Researcher: The target is the quinol monooxygenase YgiN from Dyadobacter sp. SG02, and the binder is an 86-residue minibinder with three helices.

Target sequence: MTNPGFSKWILTGIILLFVMDINAQNSMGANAGLSPNQVISQVGKQQSGTGRVLSGQVINASPWIVRLAKLEIHPDFLDQYKAAIEEHTQAALESEPGVLTLYAMTEEKHPNRVTVLEIYASNEAYQTHLKTAHFIKYKTGTQKMVKSLELVNVDAIAFGAKSDVLQLKK

Starting binder: SPNLDMIEEMQEAFQAMAEEAQKMLNNGNIKDAIEKFITAVELFLEFLKGGLAQMEDDDDDEEEIEIVEDYIELLEAALEILKALQ

A model of the two together, with the target as the first chain:
Amino acid sequence: MTNPGFSKWILTGIILLFVMDINAQNSMGANAGLSPNQVISQVGKQQSGTGRVLSGQVINASPWIVRLAKLEIHPDFLDQYKAAIEEHTQAALESEPGVLTLYAMTEEKHPNRVTVLEIYASNEAYQTHLKTAHFIKYKTGTQKMVKSLELVNVDAIAFGAKSDVLQLKK
Amino acid sequence: SPNLDMIEEMQEAFQAMAEEAQKMLNNGNIKDAIEKFITAVELFLEFLKGGLAQMEDDDDDEEEIEIVEDYIELLEAALEILKALQ
């Protein structure tokens, strides 16, 4: 019903700003010195701010990004998908210190229903993960295998694991 | 919507790659920045086209199909502009 975050405005803005910056660099001697530090104005601020201040960021300084990816896999691709997510998980954990946890699992009675618990050390770690070759390979290589995907951001109540329980082994 | 959620994660990947290209541009690496941005656009465009084909094979939500088609048109236009700037 809702299309959260999937906005043509975001893409248009990114493309437009990039192109405008190319043009600005080509005419750099003419306009150096302006700081668009403040787009100013406008909407910007509808000013919710009363009070507080510092920041709800102090609370948002919880460092971890925790997400569930809930997938439904086409039955004809289940074995191929399992191989792909296993490869992706191994590559991410071996090469990205900011990827703290990737647990991929299926329901026993519905093996094509997959849940992946993803934990990243920070938003920067998550953004870095999205740019990796192994993520792109996984995403593009499994596109035809995935019937549906639901991404659920979650808040942790309690996480625990013994330090040597989940070691990556060959 | 499950179809749009499949695309949303790839849009986040595009945005991360585009941000990297912007940093290259800010550092004066104009040619490399344009090439990086083009690569990001091409990857997302290919993913959107693959997603559209799957949506057309399923019981389609025509409104979602139109949304994806609009994104494809935007990215194709962007790709044309970016290639002209190389």

Where does the binder sit?

Modeller: It lies along the target's largely hydrophobic N-terminal helix, including Leu11, Ile14 and Phe18. It also meets a helical stretch from target Tyr126 to Gln143 and the strand around target Leu149. All structures and binding effects here are computed, not measured.

Researcher: The first swap is E20D, in the binder's first helix, where Glu20 rests against target Lys131. Is this mutant predicted to bind worse?

Modeller: No, better. Asp20 keeps that contact and adds a salt bridge to the lysine, while binder Glu8 and Met17 pick up target Gly5 and Lys131, respectively. The shorter side chain probably places its negative charge more suitably. E20D enters the parent sequence, the best design so far, on which each new mutant is built.

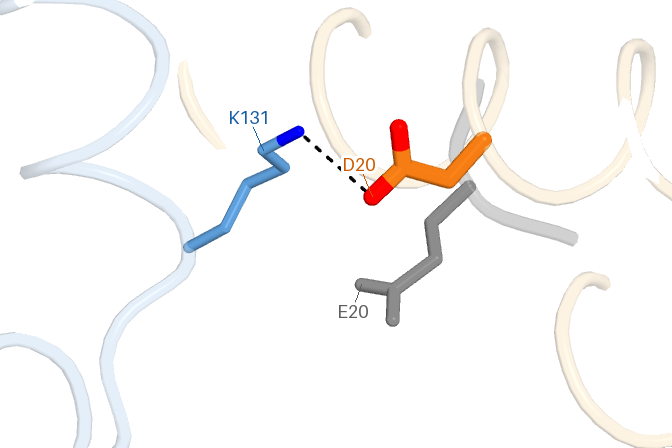
E20D beside target Lys131, with the old side chain gray, the new one orange and target residues blue. In every panel, a dashed line is a polar contact in that particular model; the discussion ignores those that don't recur across predictions.

Researcher: In the same helix, Asp5 only grazes target Leu149, Glu150 and Leu151. Is D5S expected to bind less well than the parent sequence?

Modeller: No, about as well, so Asp5 stays. Ser5 hydrogen-bonds to the backbone of target Leu149, but binder Glu8 and Ala13 lose contacts, which may cancel the gain.

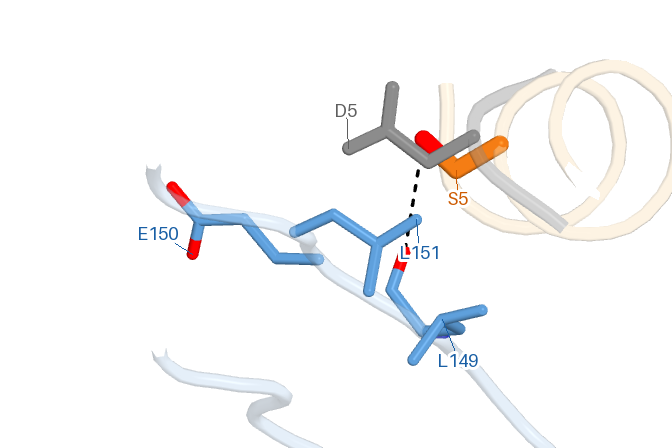
D5S with target Leu149, Glu150 and Leu151.

Researcher: Also in the first helix, Glu8 touches target Gly5, Glu12 forms a salt bridge with target Arg67 and a hydrogen bond with Tyr126, and Gln22 hydrogen-bonds to target Asp21. Briefly, what does E8S+E12T+Q22H do?

Modeller: It leaves predicted binding much as it is and is not kept. Ser8 and His22 find no lasting partner, and Thr12 leans on target Leu130. The lost polar bonds seem dispensable, though the combination could hide opposing effects.

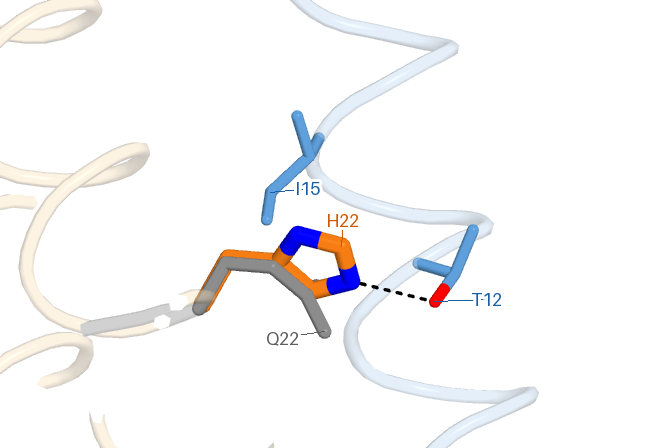
Q22H with target Thr12 and Ile15, the old binder overlaid on the new pose.

Researcher: Binder Met17 lies against target Lys131. Does M17Q hold on more tightly?

Modeller: Seemingly not; its modelled grip stays similar, and Met17 remains. Gln17 just brushes target Leu130, Lys131 and Ile136, so the methionine's packing probably contributes little.

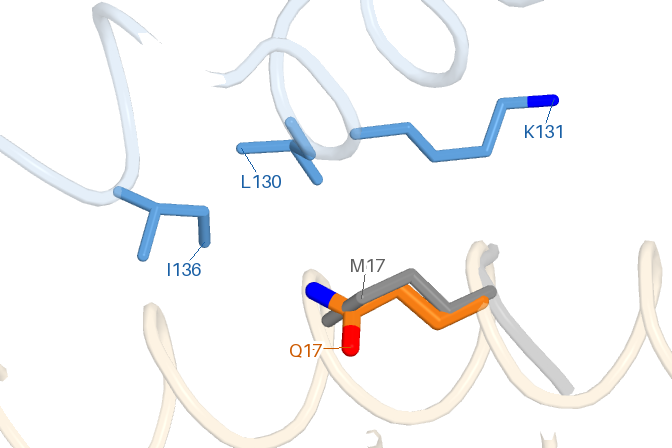
M17Q near target Leu130, Lys131 and Ile136.

Researcher: In the binder's second helix, Phe47 packs against target Lys139 and Gln143, with a backbone hydrogen bond to the latter. How does binding shift, if at all, with F47Y?

Modeller: The prediction shifts upward, and Tyr47 joins the parent sequence. It keeps those contacts and also reaches target Thr140. Binder Met6 and Met10 gain contacts with target Lys139, and binder Asp70 pairs with target Lys8, though contacts with target Phe6 disappear. A ring with a polar tip plausibly suits this polar patch.

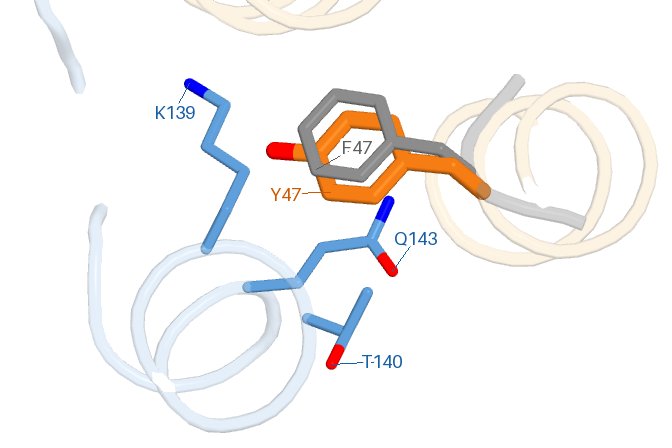
F47Y with target Lys139, Thr140 and Gln143.

Researcher: Binder Asp5 now sits against target Leu149. Does D5A impair binding?

Modeller: No, predicted binding is left intact, with no gain to carry forward. Ala5 hardly reaches that leucine. Since serine is also tolerated, the acid seems unnecessary here.

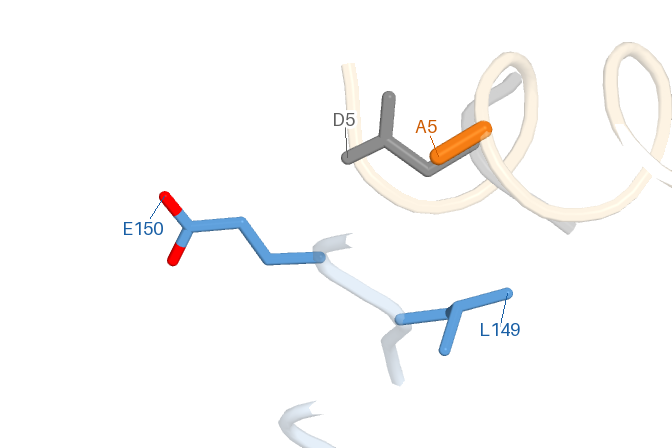
D5A beside target Leu149 and Glu150.

Researcher: Ala78, in the binder's third helix, touches target Ile15. Is A78G going to bind worse?

Modeller: No, about equally in the prediction, and Ala78 stays. Gly78 has no stable contact, and binder Leu74 also leaves target Ile15. That small patch of packing appears expendable.

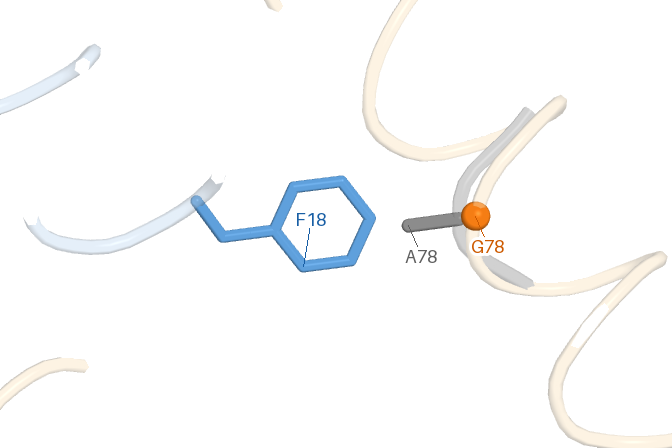
A78G near target Phe18, the old binder overlaid on the new pose.

Researcher: Glu9, in the first helix, packs against target Phe135, Lys139, Leu149 and Leu151, and forms a salt bridge with that lysine. Does E9I bind less well than the parent sequence?

Modeller: No, it is predicted to bind about as well, and Glu9 is retained. Ile9 still contacts target Lys139 and Leu151. Hydrophobic packing may make up for the missing salt bridge.

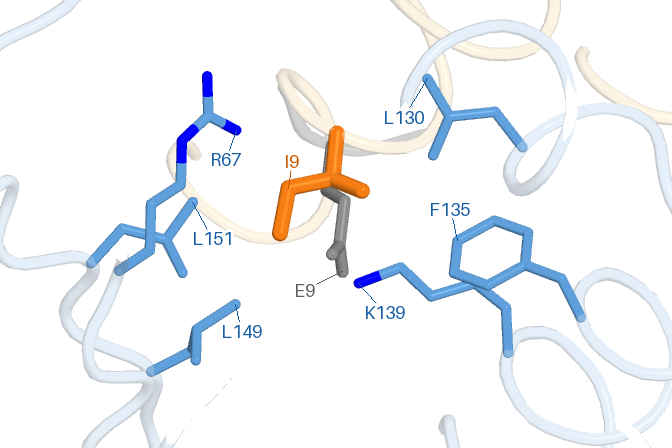
E9I among target Arg67, Leu130, Phe135, Lys139, Leu149 and Leu151.

Researcher: Ala33, in the second helix, sits against target Phe18. How does A33F change binding?

Modeller: It erodes predicted binding severely and is dropped. The mutant has no reliable placement on the target, so its contacts cannot be read. Most likely a second ring cannot fit where the target's phenylalanine nestles against a methyl group.

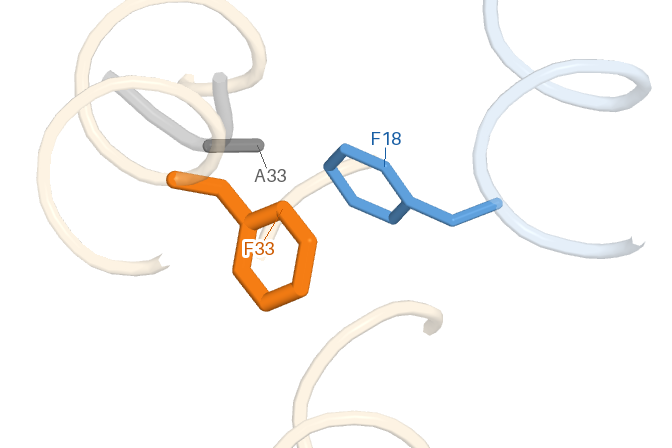
A33F beside target Phe18, the mutant overlaid on the earlier design's pose.

Researcher: Next is N3L+D58E+I67D, one swap in each helix. Asn3 and Asp58 have no persistent target contact, and Ile67 packs against target Pro4. Does this mutant grip more tightly?

Modeller: Seemingly yes, by the prediction, and all three enter the parent sequence. The new residues make only glancing contacts: Leu3 with target Val146 and Lys147, Glu58 with target His74, and Asp67 with target Pro4. Elsewhere, binder Pro2 gains a backbone-to-backbone hydrogen bond with target Leu149, binder Asp5 meets target Glu150, and binder Gln54 bonds to the backbone of target Gln143. Better seating along the strand may explain the gain, but no single swap can be credited.

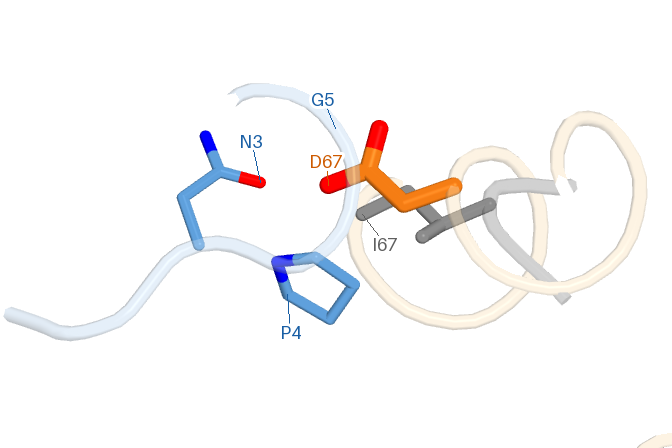
I67D near target Asn3, Pro4 and Gly5.

Researcher: Gly50, in the second helix, skims target Gln143. Which way does binding move with G50N, if it moves?

Modeller: The prediction hardly moves, so Gly50 stays. Asn50 likewise only skims that glutamine, suggesting there is room here but little for an amide to gain.

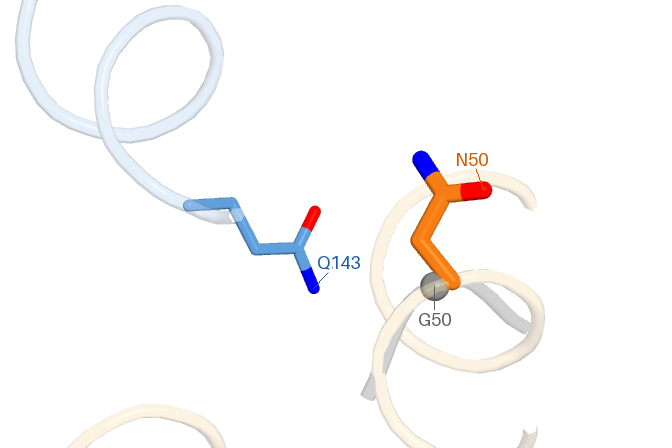
G50N beside target Gln143.

Researcher: Binder Leu4 has no regular partner, and Gln22 hydrogen-bonds to target Asp21. Gln54, in the second helix, packs against target Gln143 and bonds to the backbone of both Gln143 and Val146. Does L4M+Q22M+Q54Y impair binding?

Modeller: Yes, predicted binding is impaired, and the mutant is discarded. Met4 stays unengaged, Met22 packs against target Ile14 and Phe18, and Tyr54 against target Gln143 and Lys144. The old hydrogen bonds vanish, and binder Pro2 and Asp5 lose contacts with the strand. Those losses may outweigh the new packing and new salt bridges to target Arg67, but the blame cannot be pinned on one swap.

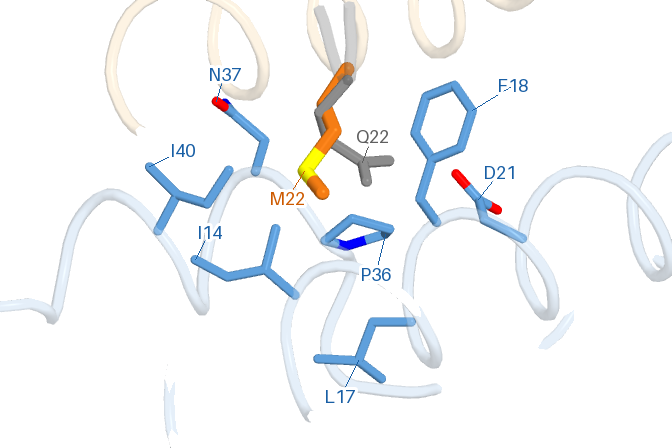
Q22M with nearby target residues including Ile14, Leu17, Phe18 and Asp21.

Researcher: Gln15, in the first helix, rests on target Ile14, while Gly50 and Gly51 lightly touch target Gln143. Will Q15E+G50N+G51V bind worse?

Modeller: No, it is modelled to bind about equally and is not adopted. Glu15 still rests on the isoleucine, Asn50 remains marginal, and Val51 packs against the glutamine. Binder Tyr47 and Gln54 lose backbone-mediated bonds to target Gln143, but Gln54 bonds to it another way and binder Glu58 bonds to target His74. It looks like an even trade.

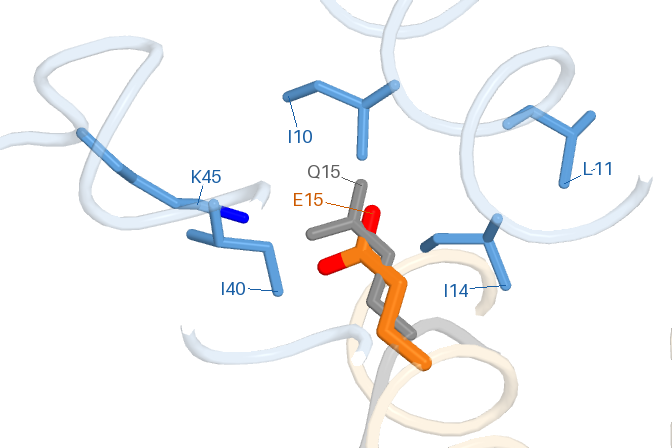
Q15E with nearby target residues including Ile10, Leu11 and Ile14.

Researcher: Binder Glu9 now forms salt bridges with target Arg67 and Lys139, lies near the like-charged Glu118, and packs against Phe135, Lys139 and Leu151. Does E9G bind less well than the parent sequence?

Modeller: Yes, far less well in the prediction, so it is rejected. Gly9 scarcely reaches target Leu130, Phe135 and Lys139, and binder Pro2 lets go of the strand. Given that isoleucine is tolerated, the likely problem is lost bulk, perhaps with glycine's tendency to loosen a helix.

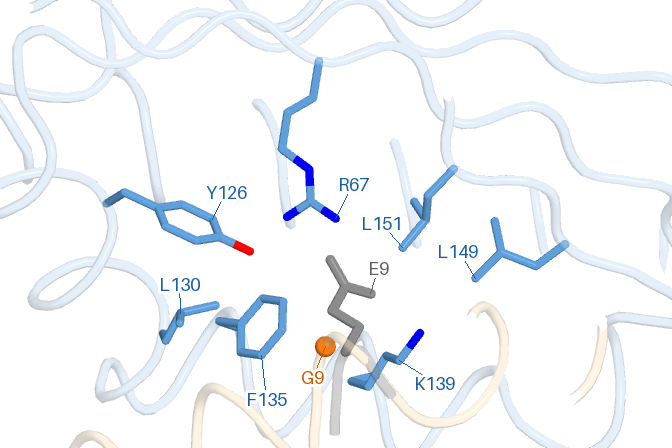
E9G among target residues including Arg67, Leu130, Phe135, Lys139 and Leu151.

Researcher: And briefly, how does E9Q, at that same glutamate, change binding?

Modeller: It leaves computed binding essentially as is, and Glu9 stays. Gln9 preserves the packing and hydrogen-bonds to target Tyr126 and Lys139 in place of the salt bridges. Taken together, the swaps here suggest that filling the space matters more than charge.

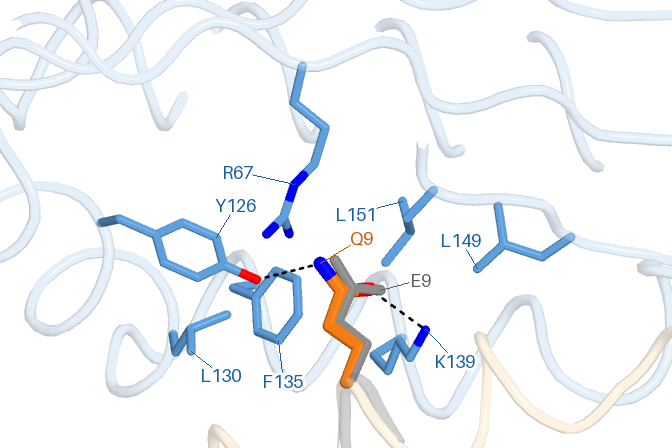
E9Q among target residues including Arg67, Tyr126, Phe135, Lys139 and Leu151.

Researcher: Binder Asp20 lies against target Lys131 and forms a salt bridge with it. Does D20W hold the target more tightly?

Modeller: Seemingly not; its predicted grip loosens sharply, and Asp20 is retained. No trustworthy bound arrangement emerges. Tryptophan removes the charge and adds a bulky ring, either of which could upset a spot that seems to prefer a short acid.

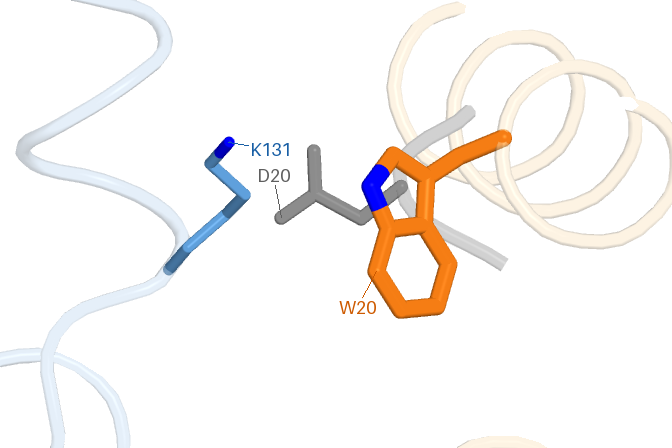
D20W beside target Lys131, the mutant overlaid on the earlier design's pose.

Researcher: Ile30, in the second helix, brushes target Gln25 and Asn26. Can you say how binding shifts with I30Q?

Modeller: It shows no real predicted shift and is not kept. Gln30 hydrogen-bonds to both residues, and binder Ile34 gains contact with target Phe18. Bonds at this edge may be worth little more than the bonds to water they replace.

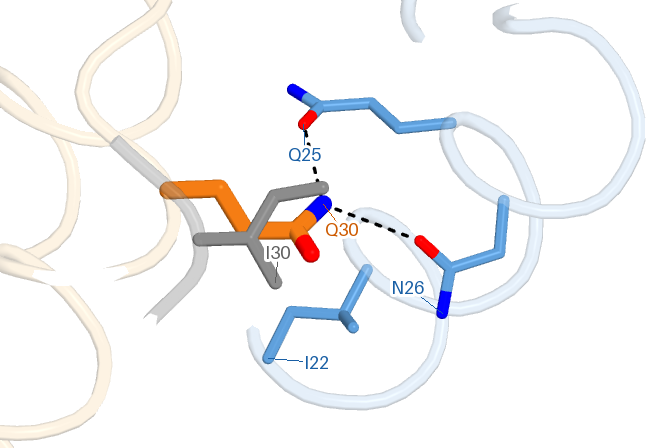
I30Q with target Ile22, Gln25 and Asn26.

Researcher: Which design comes out best overall?

Modeller: The one carrying N3L+E20D+F47Y+D58E+I67D. It is predicted to bind far better than the starting binder, with a confidently modelled interface.

Final binder: SPLLDMIEEMQEAFQAMAEDAQKMLNNGNIKDAIEKFITAVELFLEYLKGGLAQMEDEDDDEEEIEDVEDYIELLEAALEILKALQ

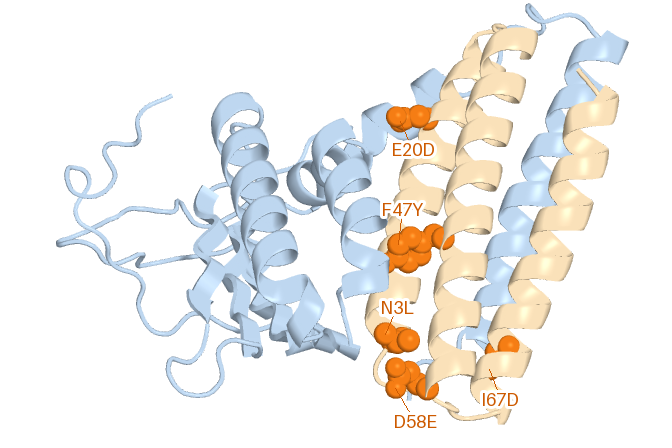
The final complex, with the target pale blue, the binder pale orange and side chains that differ from the start as orange spheres.

Researcher: So what does this target want from a binder?

Modeller: The predictions favor a hydrophobic face for the target's N-terminal helix. Binder Phe14, Leu25, Phe37, Phe44, Tyr71, Leu74 and Leu82 supply much of it, although none is varied here. Within that face, binder position 33 seems to need a small side chain opposite target Phe18.

On the other side of the site, they favor a short acid at binder position 20 for target Lys131, and tyrosine over phenylalanine at 47 for target Lys139, Thr140 and Gln143. Binder position 9 needs a substantial side chain, with glutamate, glutamine and isoleucine all serving. The backbone bond from binder Pro2 to target Leu149 and the hydrogen bonds from Gln54 look worth preserving, and Leu3, Glu58 and Asp67 are favored as a set.

Binder positions 5, 17, 30, 50 and 78 tolerate the swaps tried, and extra hydrogen bonds at 5 and 30 bring no predicted gain. What the predictions argue against is a large ring at 20 or 33, glycine at 9, and the combination L4M+Q22M+Q54Y.